Target, cytochrome c4 from Burkholderiales (possibly a single domain of it): MQYLRIATLALGLICSSATSLSFAQDISAKIQVCGACHGLDGNSKIVGTPSLAGQPKTFLENQMVMIREGMRDIPAMKGQLDGLSDATIVAIAKFYTNSPAISQAGPRNPALFEKGQVISKEALCGTCHLPNYVGRDQMPRIAAQREDYLLYSMRQFRSNQATGRDTIMAASLYGMSDDDLKAIAHYLSQLK

Starting minibinder, 64 residues: MDEEFKKYLKVLKELAKIQSPESLQWSLLQFYREYIGEFDEEAKEVVREYSNNPEAFKEFLLSL

The predicted pose of the binder on its target:
């Protein structure tokens, strides 16, 4: 009886460990694939490819579901999220939300930085993205995001081409010049 | 029901499996803002009924 109880507990523990290890290995493999473009730690070194590090978990989950279900069409992401389970999406989102955001920005231009800081404050960007621009819930972190991606995204919002994304940003950017957007993108990309 | 609205409800049902009522409420408002003027009357009724009742909206989505 004692050997049977020990064997039963050991078998149950092995099964639980094997299931958890298999899921962790699957998530690790998915992260490697994501990291080919977004950086292994979620800090992108590729022009036009956003950083995922330090993004709100809710935002990442929402956007991955939007892309998987075909509501947000990103040609470079085509097929990448196909067939991912909810559990896999939640686990990927947890990984990146806990990864420190590290700016990939080049040297600071002081005049452009100051201009972007003023415009971002006057446009009340911190009301939704928080005063430190780290985001929350469905409002993404914009601090430390790639400058080129920020500029691209704001242009898309301003021109009503940000399909599958929150168009309240279009109203927030109304009347801004392209030079204003360049200043904002430079400023925000330089933040932590 | 509008085909675009059906598509959003399908996505919101998937989100309801993993997200809070508050997040689903924000997503409904995002959908409304993005497609304002494109809604049929059924879609407008969903927004009117649930925009201020996120718990009921989550329950509604999961029932679909």

The site has two parts. Binder helix 1 lies against a mostly helical patch of the target, where Val65, Met66, Met71 and Val90 offer nonpolar surface beside Asn62 and the charged Arg68, Glu69 and Asp86. Binder helix 2 meets the target's Gln138 and Met139 loop and the stretch from Thr163 to Ile168. All structures and binding outcomes here come from computation, not experiment. Each step edits the best binder so far, which I call the parent.

Step 1. If p.Lys10Arg/p.Ser23Leu is applied, predicted binding drops sharply. Binder Lys10 has no steady target contact, while Ser23 in helix 2 hydrogen-bonds to target Gln138 through both backbone and side chain. The variant cannot be placed reliably on the target. Losing the hydroxyl is a plausible cause, though the edits are not separated.

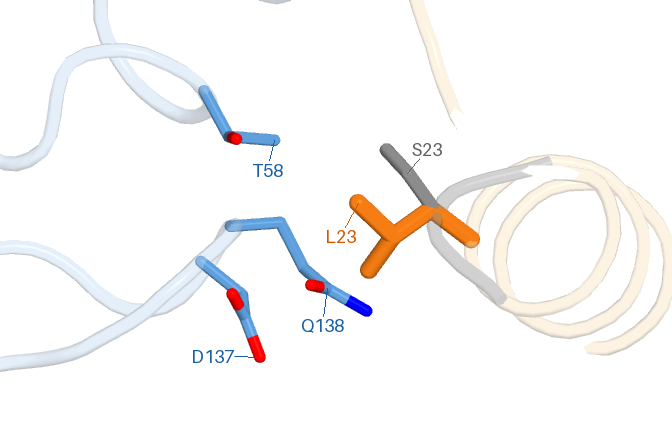
p.Ser23Leu near target Thr58 and Gln138, with the old side chain gray, the new one orange and target residues blue. The close-ups each come from a single predicted structure, whose polar contacts are dashed; the discussion ignores those that don't recur across predictions.

Step 2. For p.Glu14Arg/p.Trp26Phe/p.Arg33Gln/p.Val46Leu, the predicted outcome is a loss of affinity. In the parent, Glu14 forms a salt bridge with target Arg68, Trp26 and Arg33 both bond to target Asp166, and Val46 in helix 3 makes no lasting contact. The variant's placement is uncertain, but phenylalanine cannot supply that hydrogen bond, nor glutamine a salt bridge, so the hold on Asp166 may suffer.

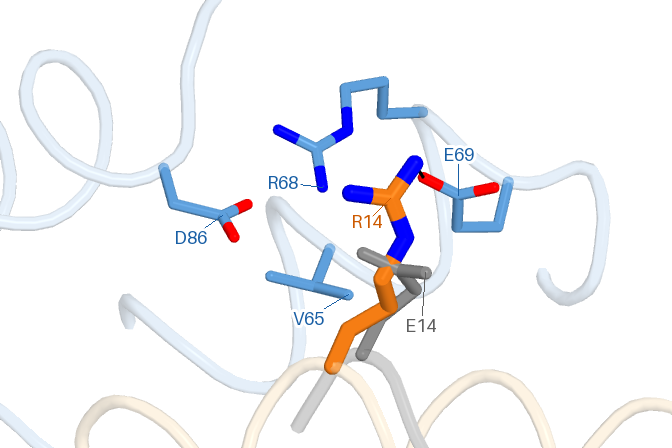
p.Glu14Arg beside target Arg68, Glu69 and Asp86.

Step 3. Against the parent, p.Glu14Arg/p.Gln19Met/p.Ser23Arg/p.Trp26Phe is predicted to give a far poorer binder. No dependable complex emerges. The edits replace side chains that bond to target Arg68, Thr58, Gln138 and Asp166, respectively, so I cannot blame any one of them.

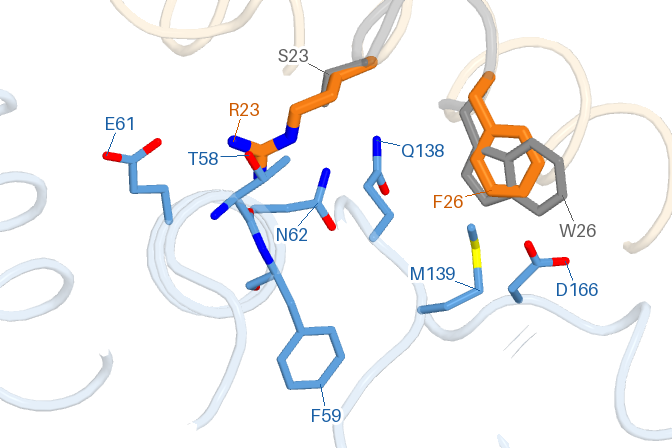
p.Ser23Arg/p.Trp26Phe overlaid on the parent's pose, near target Asn62, Gln138 and Asp166.

Step 4. So here's the deal with p.Leu15Phe: it is modelled to bind much worse. Binder Leu15 in helix 1 rests against target Asn62 and Val65, and with phenylalanine the binder finds no convincing position. Both residues are hydrophobic, which suggests that the larger, rigid ring does not fit.

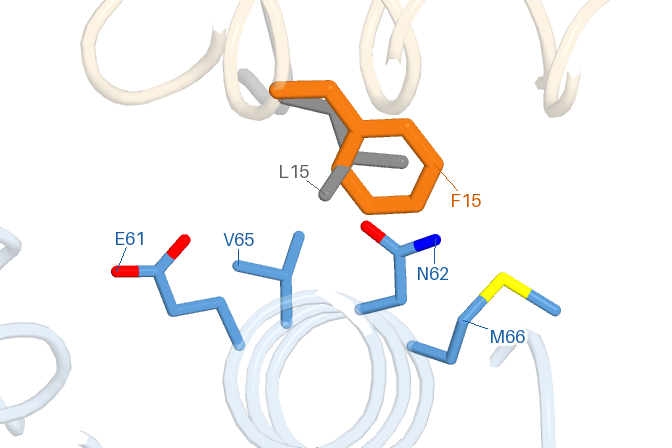
p.Leu15Phe facing target Asn62, Val65 and Met66.

Step 5. I'd call p.Gln19Tyr a heavy loser for predicted binding. Binder Gln19, in the loop after helix 1, hydrogen-bonds to the backbone of target Thr58. The tyrosine variant has no well-defined docking, perhaps because a bulky phenol cannot reach that backbone as a flexible amide does.

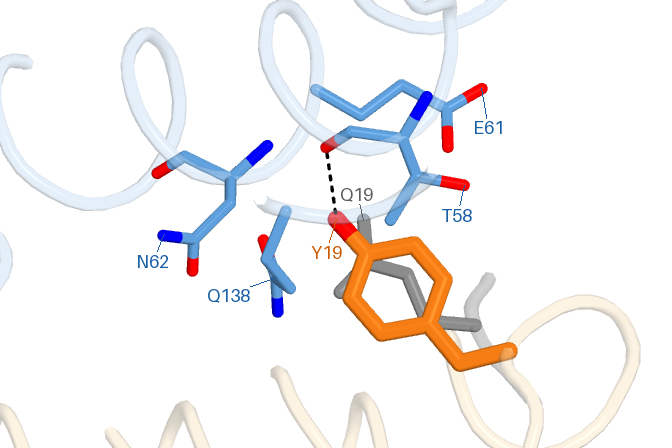
p.Gln19Tyr near target Thr58 and Asn62.

Step 6. With p.Val11Gly/p.Glu14Gln/p.Arg33Ile/p.Glu34Val, binding is expected to fall steeply. The parent's Val11 nestles against target Met66, Glu69 and Met71, its Glu14 and Arg33 make salt bridges, and its Glu34 touches target Thr167. The new contacts are unresolved. Glycine offers no side chain and tends to destabilize helices, which could compound the loss of both bridges.

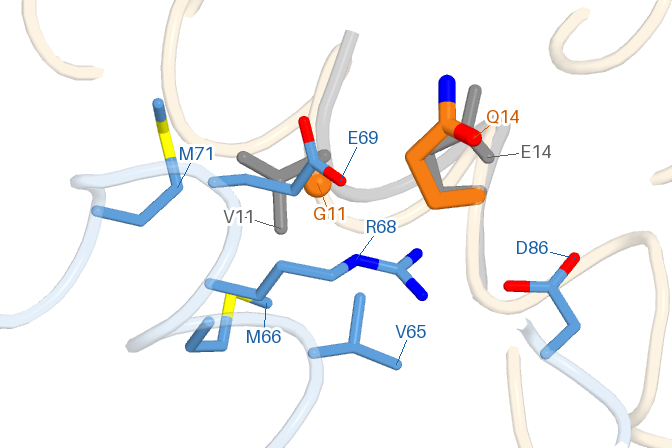
p.Val11Gly/p.Glu14Gln with target Met66, Arg68, Glu69 and Met71.

Step 7. For p.Tyr8Gln/p.Leu15Gln/p.Ser27Lys/p.Glu34Asp, the prediction is a large loss of affinity. The original residues meet target Met71, Val65, Gln138 and Thr167, respectively, and the variant has no trustworthy bound arrangement. Making two helix 1 packing residues more polar may contribute, as may putting a long lysine in a serine's place.

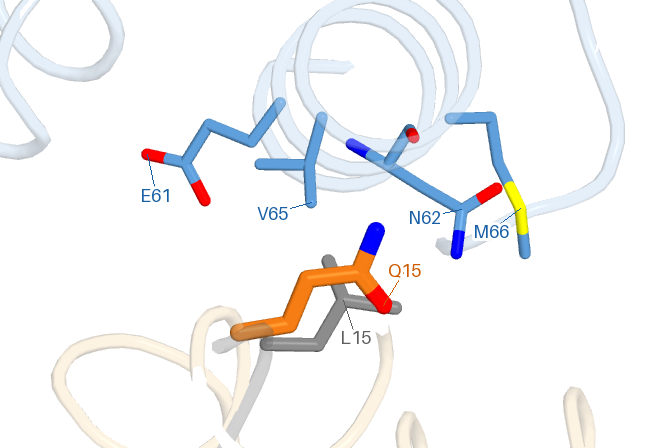
p.Leu15Gln overlaid on the parent's pose, beside target Asn62 and Val65.

Step 8. Against the parent, p.Glu14Arg is predicted to make a better binder. Binder Glu14 pairs with target Arg68 but sits close to two target acids, Glu69 and Asp86. Arginine reverses this, bridging to both acids while accepting Arg68 nearby, apparently a favorable trade. Elsewhere, binder Trp26 gains packing with target Asp166, and binder Ile18 loses it with target Asp86. Steps 2 and 3 include this same edit, showing how companions can mask a useful change. This becomes the parent.

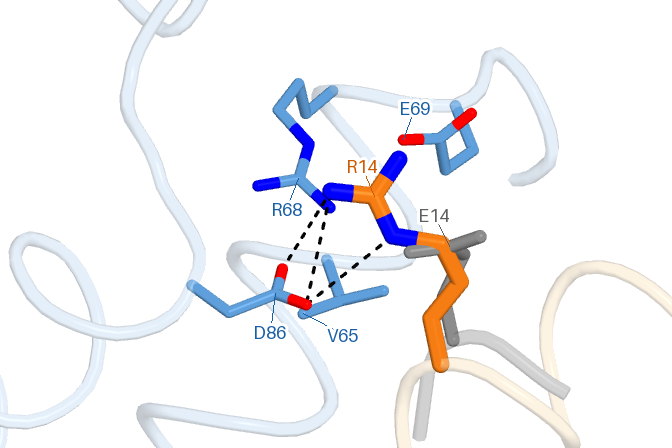
p.Glu14Arg among target Val65, Arg68, Glu69 and Asp86.

Step 9. Here's the deal with p.Gln30His/p.Glu34Gln: computed binding is far worse. Binder His30 keeps glutamine's packing against target Arg165 and Asp166, adding hydrogen bonds to Asp166 and the nearby target backbone. Binder position 34 still touches target Thr167, although binder Val11 loses target Met66. These contacts do not readily explain so large a drop.

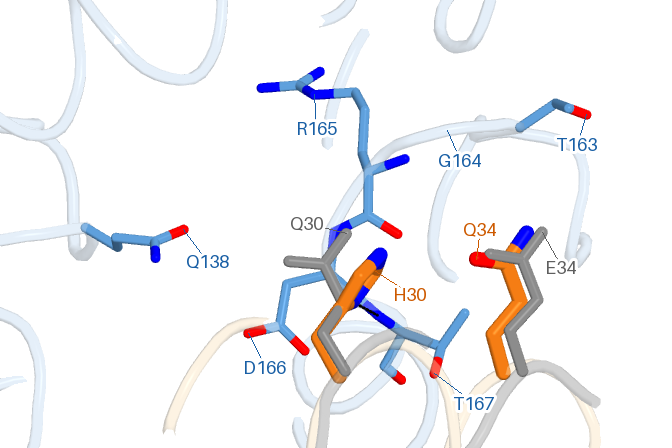
p.Gln30His/p.Glu34Gln along target Arg165, Asp166 and Thr167.

Step 10. I'd call p.Gln30Arg a loser for predicted binding. The arginine lies against target Asp166 without forming a salt bridge and gives up the contact with target Arg165. Binder Glu34 gains a hydrogen bond to the backbone of target Thr167 but also approaches Asp166, so repulsion may play a part.

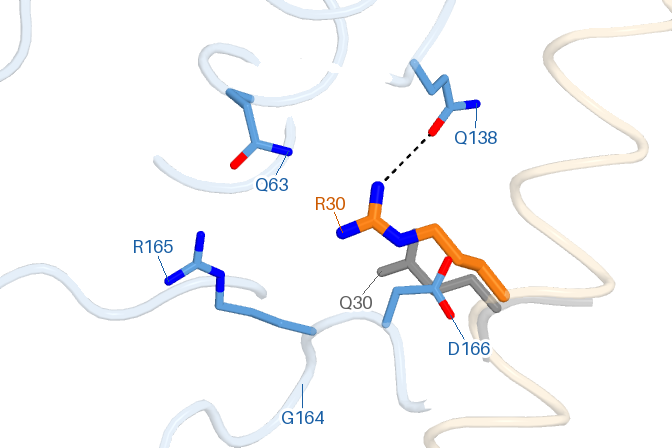
p.Gln30Arg near target Arg165 and Asp166.

Step 11. If p.Ser27Asp/p.Gln30Arg is applied, predicted binding goes up. Binder Asp27 hydrogen-bonds to target Asn62 and Gln138, as the parent's serine does, while binder Arg30 touches target Asp166 and bonds to the backbone of target Gly164. Since Arg30 alone does worse, Asp27 seems to make the difference, at least in this pairing. Its carboxylate may accept stronger hydrogen bonds from the two amides. Both edits carry forward.

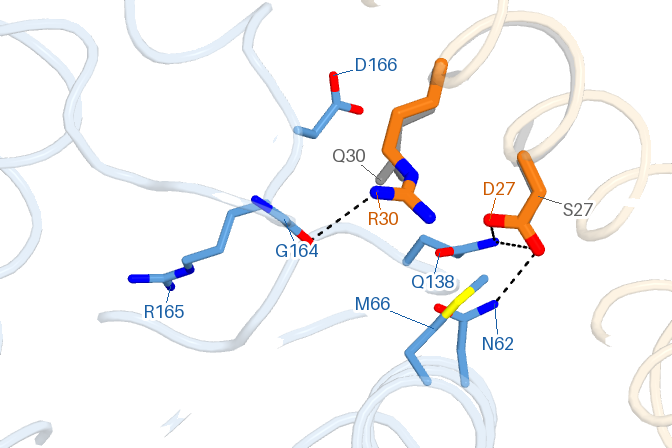
p.Ser27Asp/p.Gln30Arg with target Asn62, Gln138, Gly164 and Asp166.

Step 12. For p.Gln25Glu, the predicted outcome is essentially no change in affinity. Neither side chain at this helix 2 position steadily engages the target, which fits the result. The parent stays.

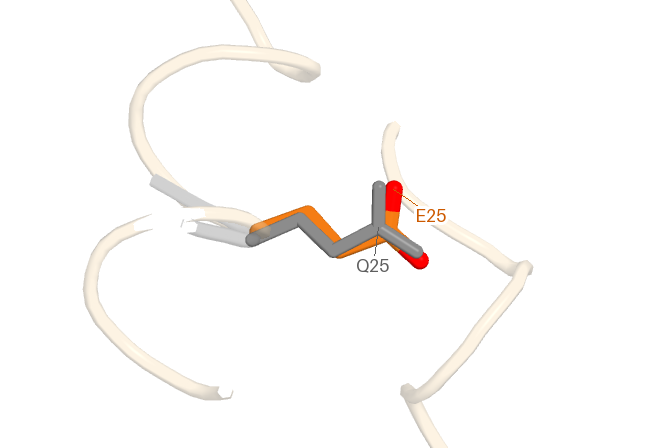
p.Gln25Glu, with no target residue close enough to draw.

Step 13. Against the parent, p.Glu4Lys/p.Ser20Pro/p.Gln25Glu/p.Trp26Phe is predicted to yield a better binder. Of these positions, only 26 consistently touches the target. Phenylalanine keeps the packing against target Gln138 and Met139 but drops tryptophan's contacts with target Asp166, while binder Glu34 gains a hydrogen bond to the backbone of target Gly164. Proline might stiffen the binder's loop, but no single edit can be credited. All four carry forward.

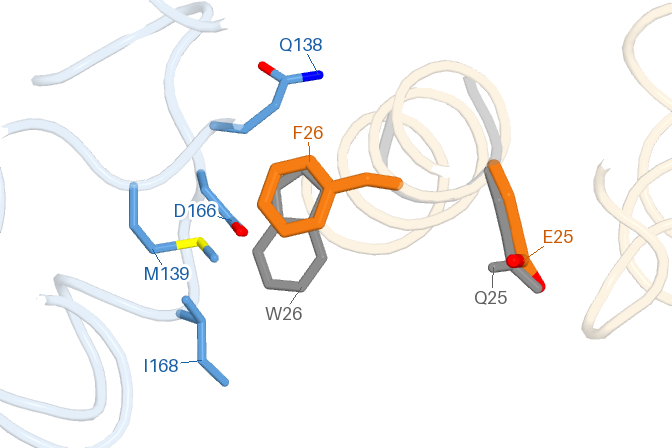
p.Gln25Glu/p.Trp26Phe with target Gln138, Met139 and Asp166.

Step 14. The story with p.Ile18Val/p.Asp27Ser is much weaker modelled binding. Both positions keep their target partners, Val90 for 18, and Asn62 and Gln138 for 27. Despite some new contacts elsewhere, binder Val11 loses target Met66 and Met71, and binder Gln19 stops packing against Asn62. Helix 1 may be seated less well, and either edit could be responsible.

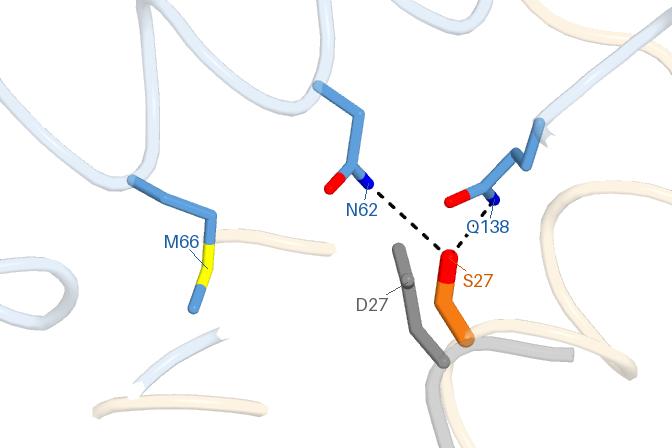
p.Asp27Ser near target Asn62, Met66 and Gln138.

Step 15. I'd call p.Arg14Glu/p.Ile18Lys/p.Gln19Tyr/p.Asp27Ile a big loser for predicted binding. The complex is too uncertain to read. Likely liabilities are an acid returning beside target Glu69 and Asp86, a charge facing target Val90, the tyrosine from step 5, and an isoleucine side chain unable to hydrogen-bond with target Asn62 or Gln138.

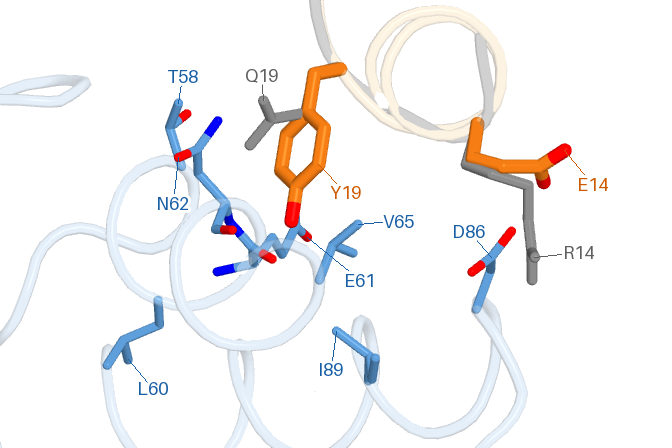
p.Arg14Glu/p.Gln19Tyr overlaid on the parent's pose, near target Thr58, Asn62 and Asp86.

Step 16. With p.Phe26Asn/p.Arg30Asn, binding is expected to go down a long way. Binder Asn26 only grazes target Gln138, where the ring covers both Gln138 and Met139. Binder Asn30 leaves target Arg165 and Asp166 for Gln138. The salt bridges from binder Arg14 to target Asp86 and binder Arg33 to target Asp166 also vanish, suggesting that the shorter side chains unsettle both helices.

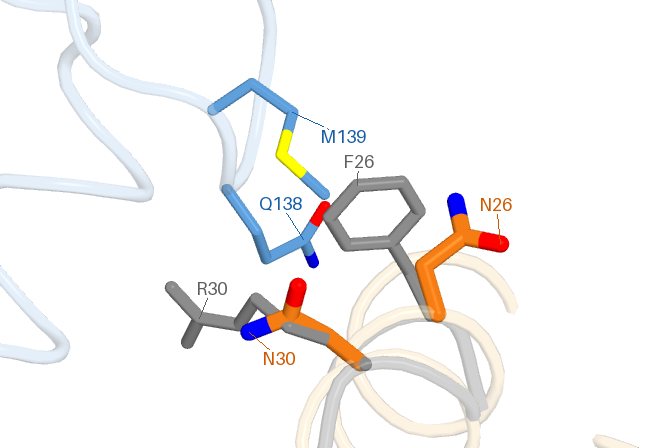
p.Phe26Asn/p.Arg30Asn near target Gln138 and Met139, with the parent overlaid on the new pose.

Step 17. For p.Leu12Phe/p.Phe26Asn, the predicted outcome is a major loss of affinity. Binder Leu12 in helix 1 only brushes target Met66, and the variant has no reliable placement. Losing the ring against target Gln138 and Met139 is again a suspect, though Asn26 is never tested alone.

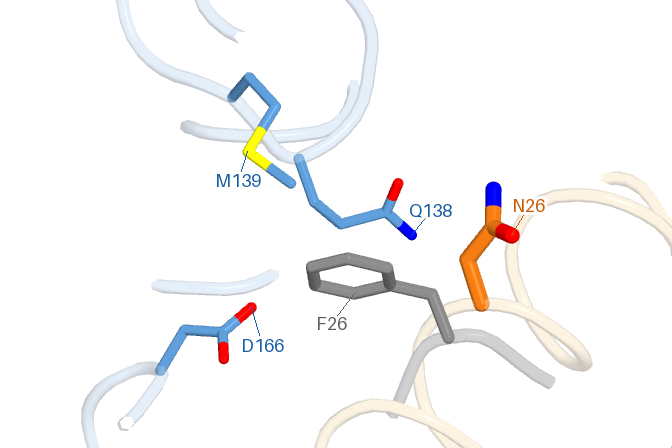
p.Phe26Asn beside target Gln138, Met139 and Asp166.

The best design comes from step 13 and is predicted to bind far better than the start, with a confidently modelled interface. It carries p.Glu4Lys/p.Glu14Arg/p.Ser20Pro/p.Gln25Glu/p.Trp26Phe/p.Ser27Asp/p.Gln30Arg.

Final sequence: MDEKFKKYLKVLKRLAKIQPPESLEFDLLRFYREYIGEFDEEAKEVVREYSNNPEAFKEFLLSL

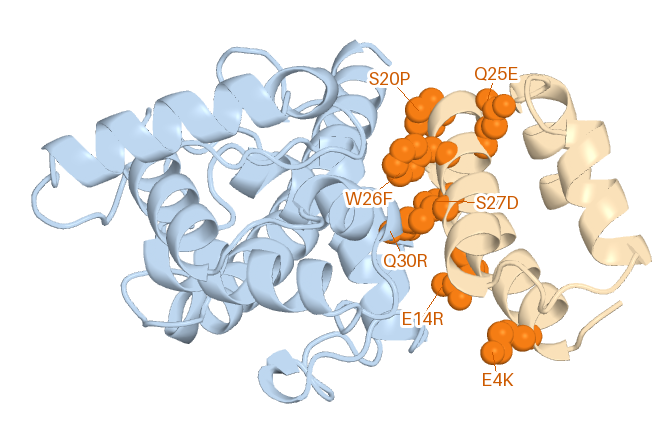
The final complex, with the target pale blue, the binder pale orange and side chains that differ from the start as orange spheres.

On binder helix 1, the predictions favor aliphatic packing: Val11 against target Met66 and Met71, Leu15 against target Asn62 and Val65, and Ile18 against target Val90. They favor arginine at 14, facing target Glu69 and Asp86, the only gain shown by a lone edit. In the binder's loop, they favor keeping Gln19 to bond with target Thr58 and Asn62.

On binder helix 2, where the evidence comes mostly from combined edits, the favored set is a small polar Ser23 and an acidic Asp27 bonding to target Gln138, an aromatic ring at 26 over target Gln138 and Met139, and Arg30, Arg33 and Glu34 along target Gly164 to Thr167. The predictions argue against phenylalanine at 15, tyrosine at 19 and Arg30 without Asp27, and more tentatively against shrinking 11 or 26 or removing the charges at 33 and 34.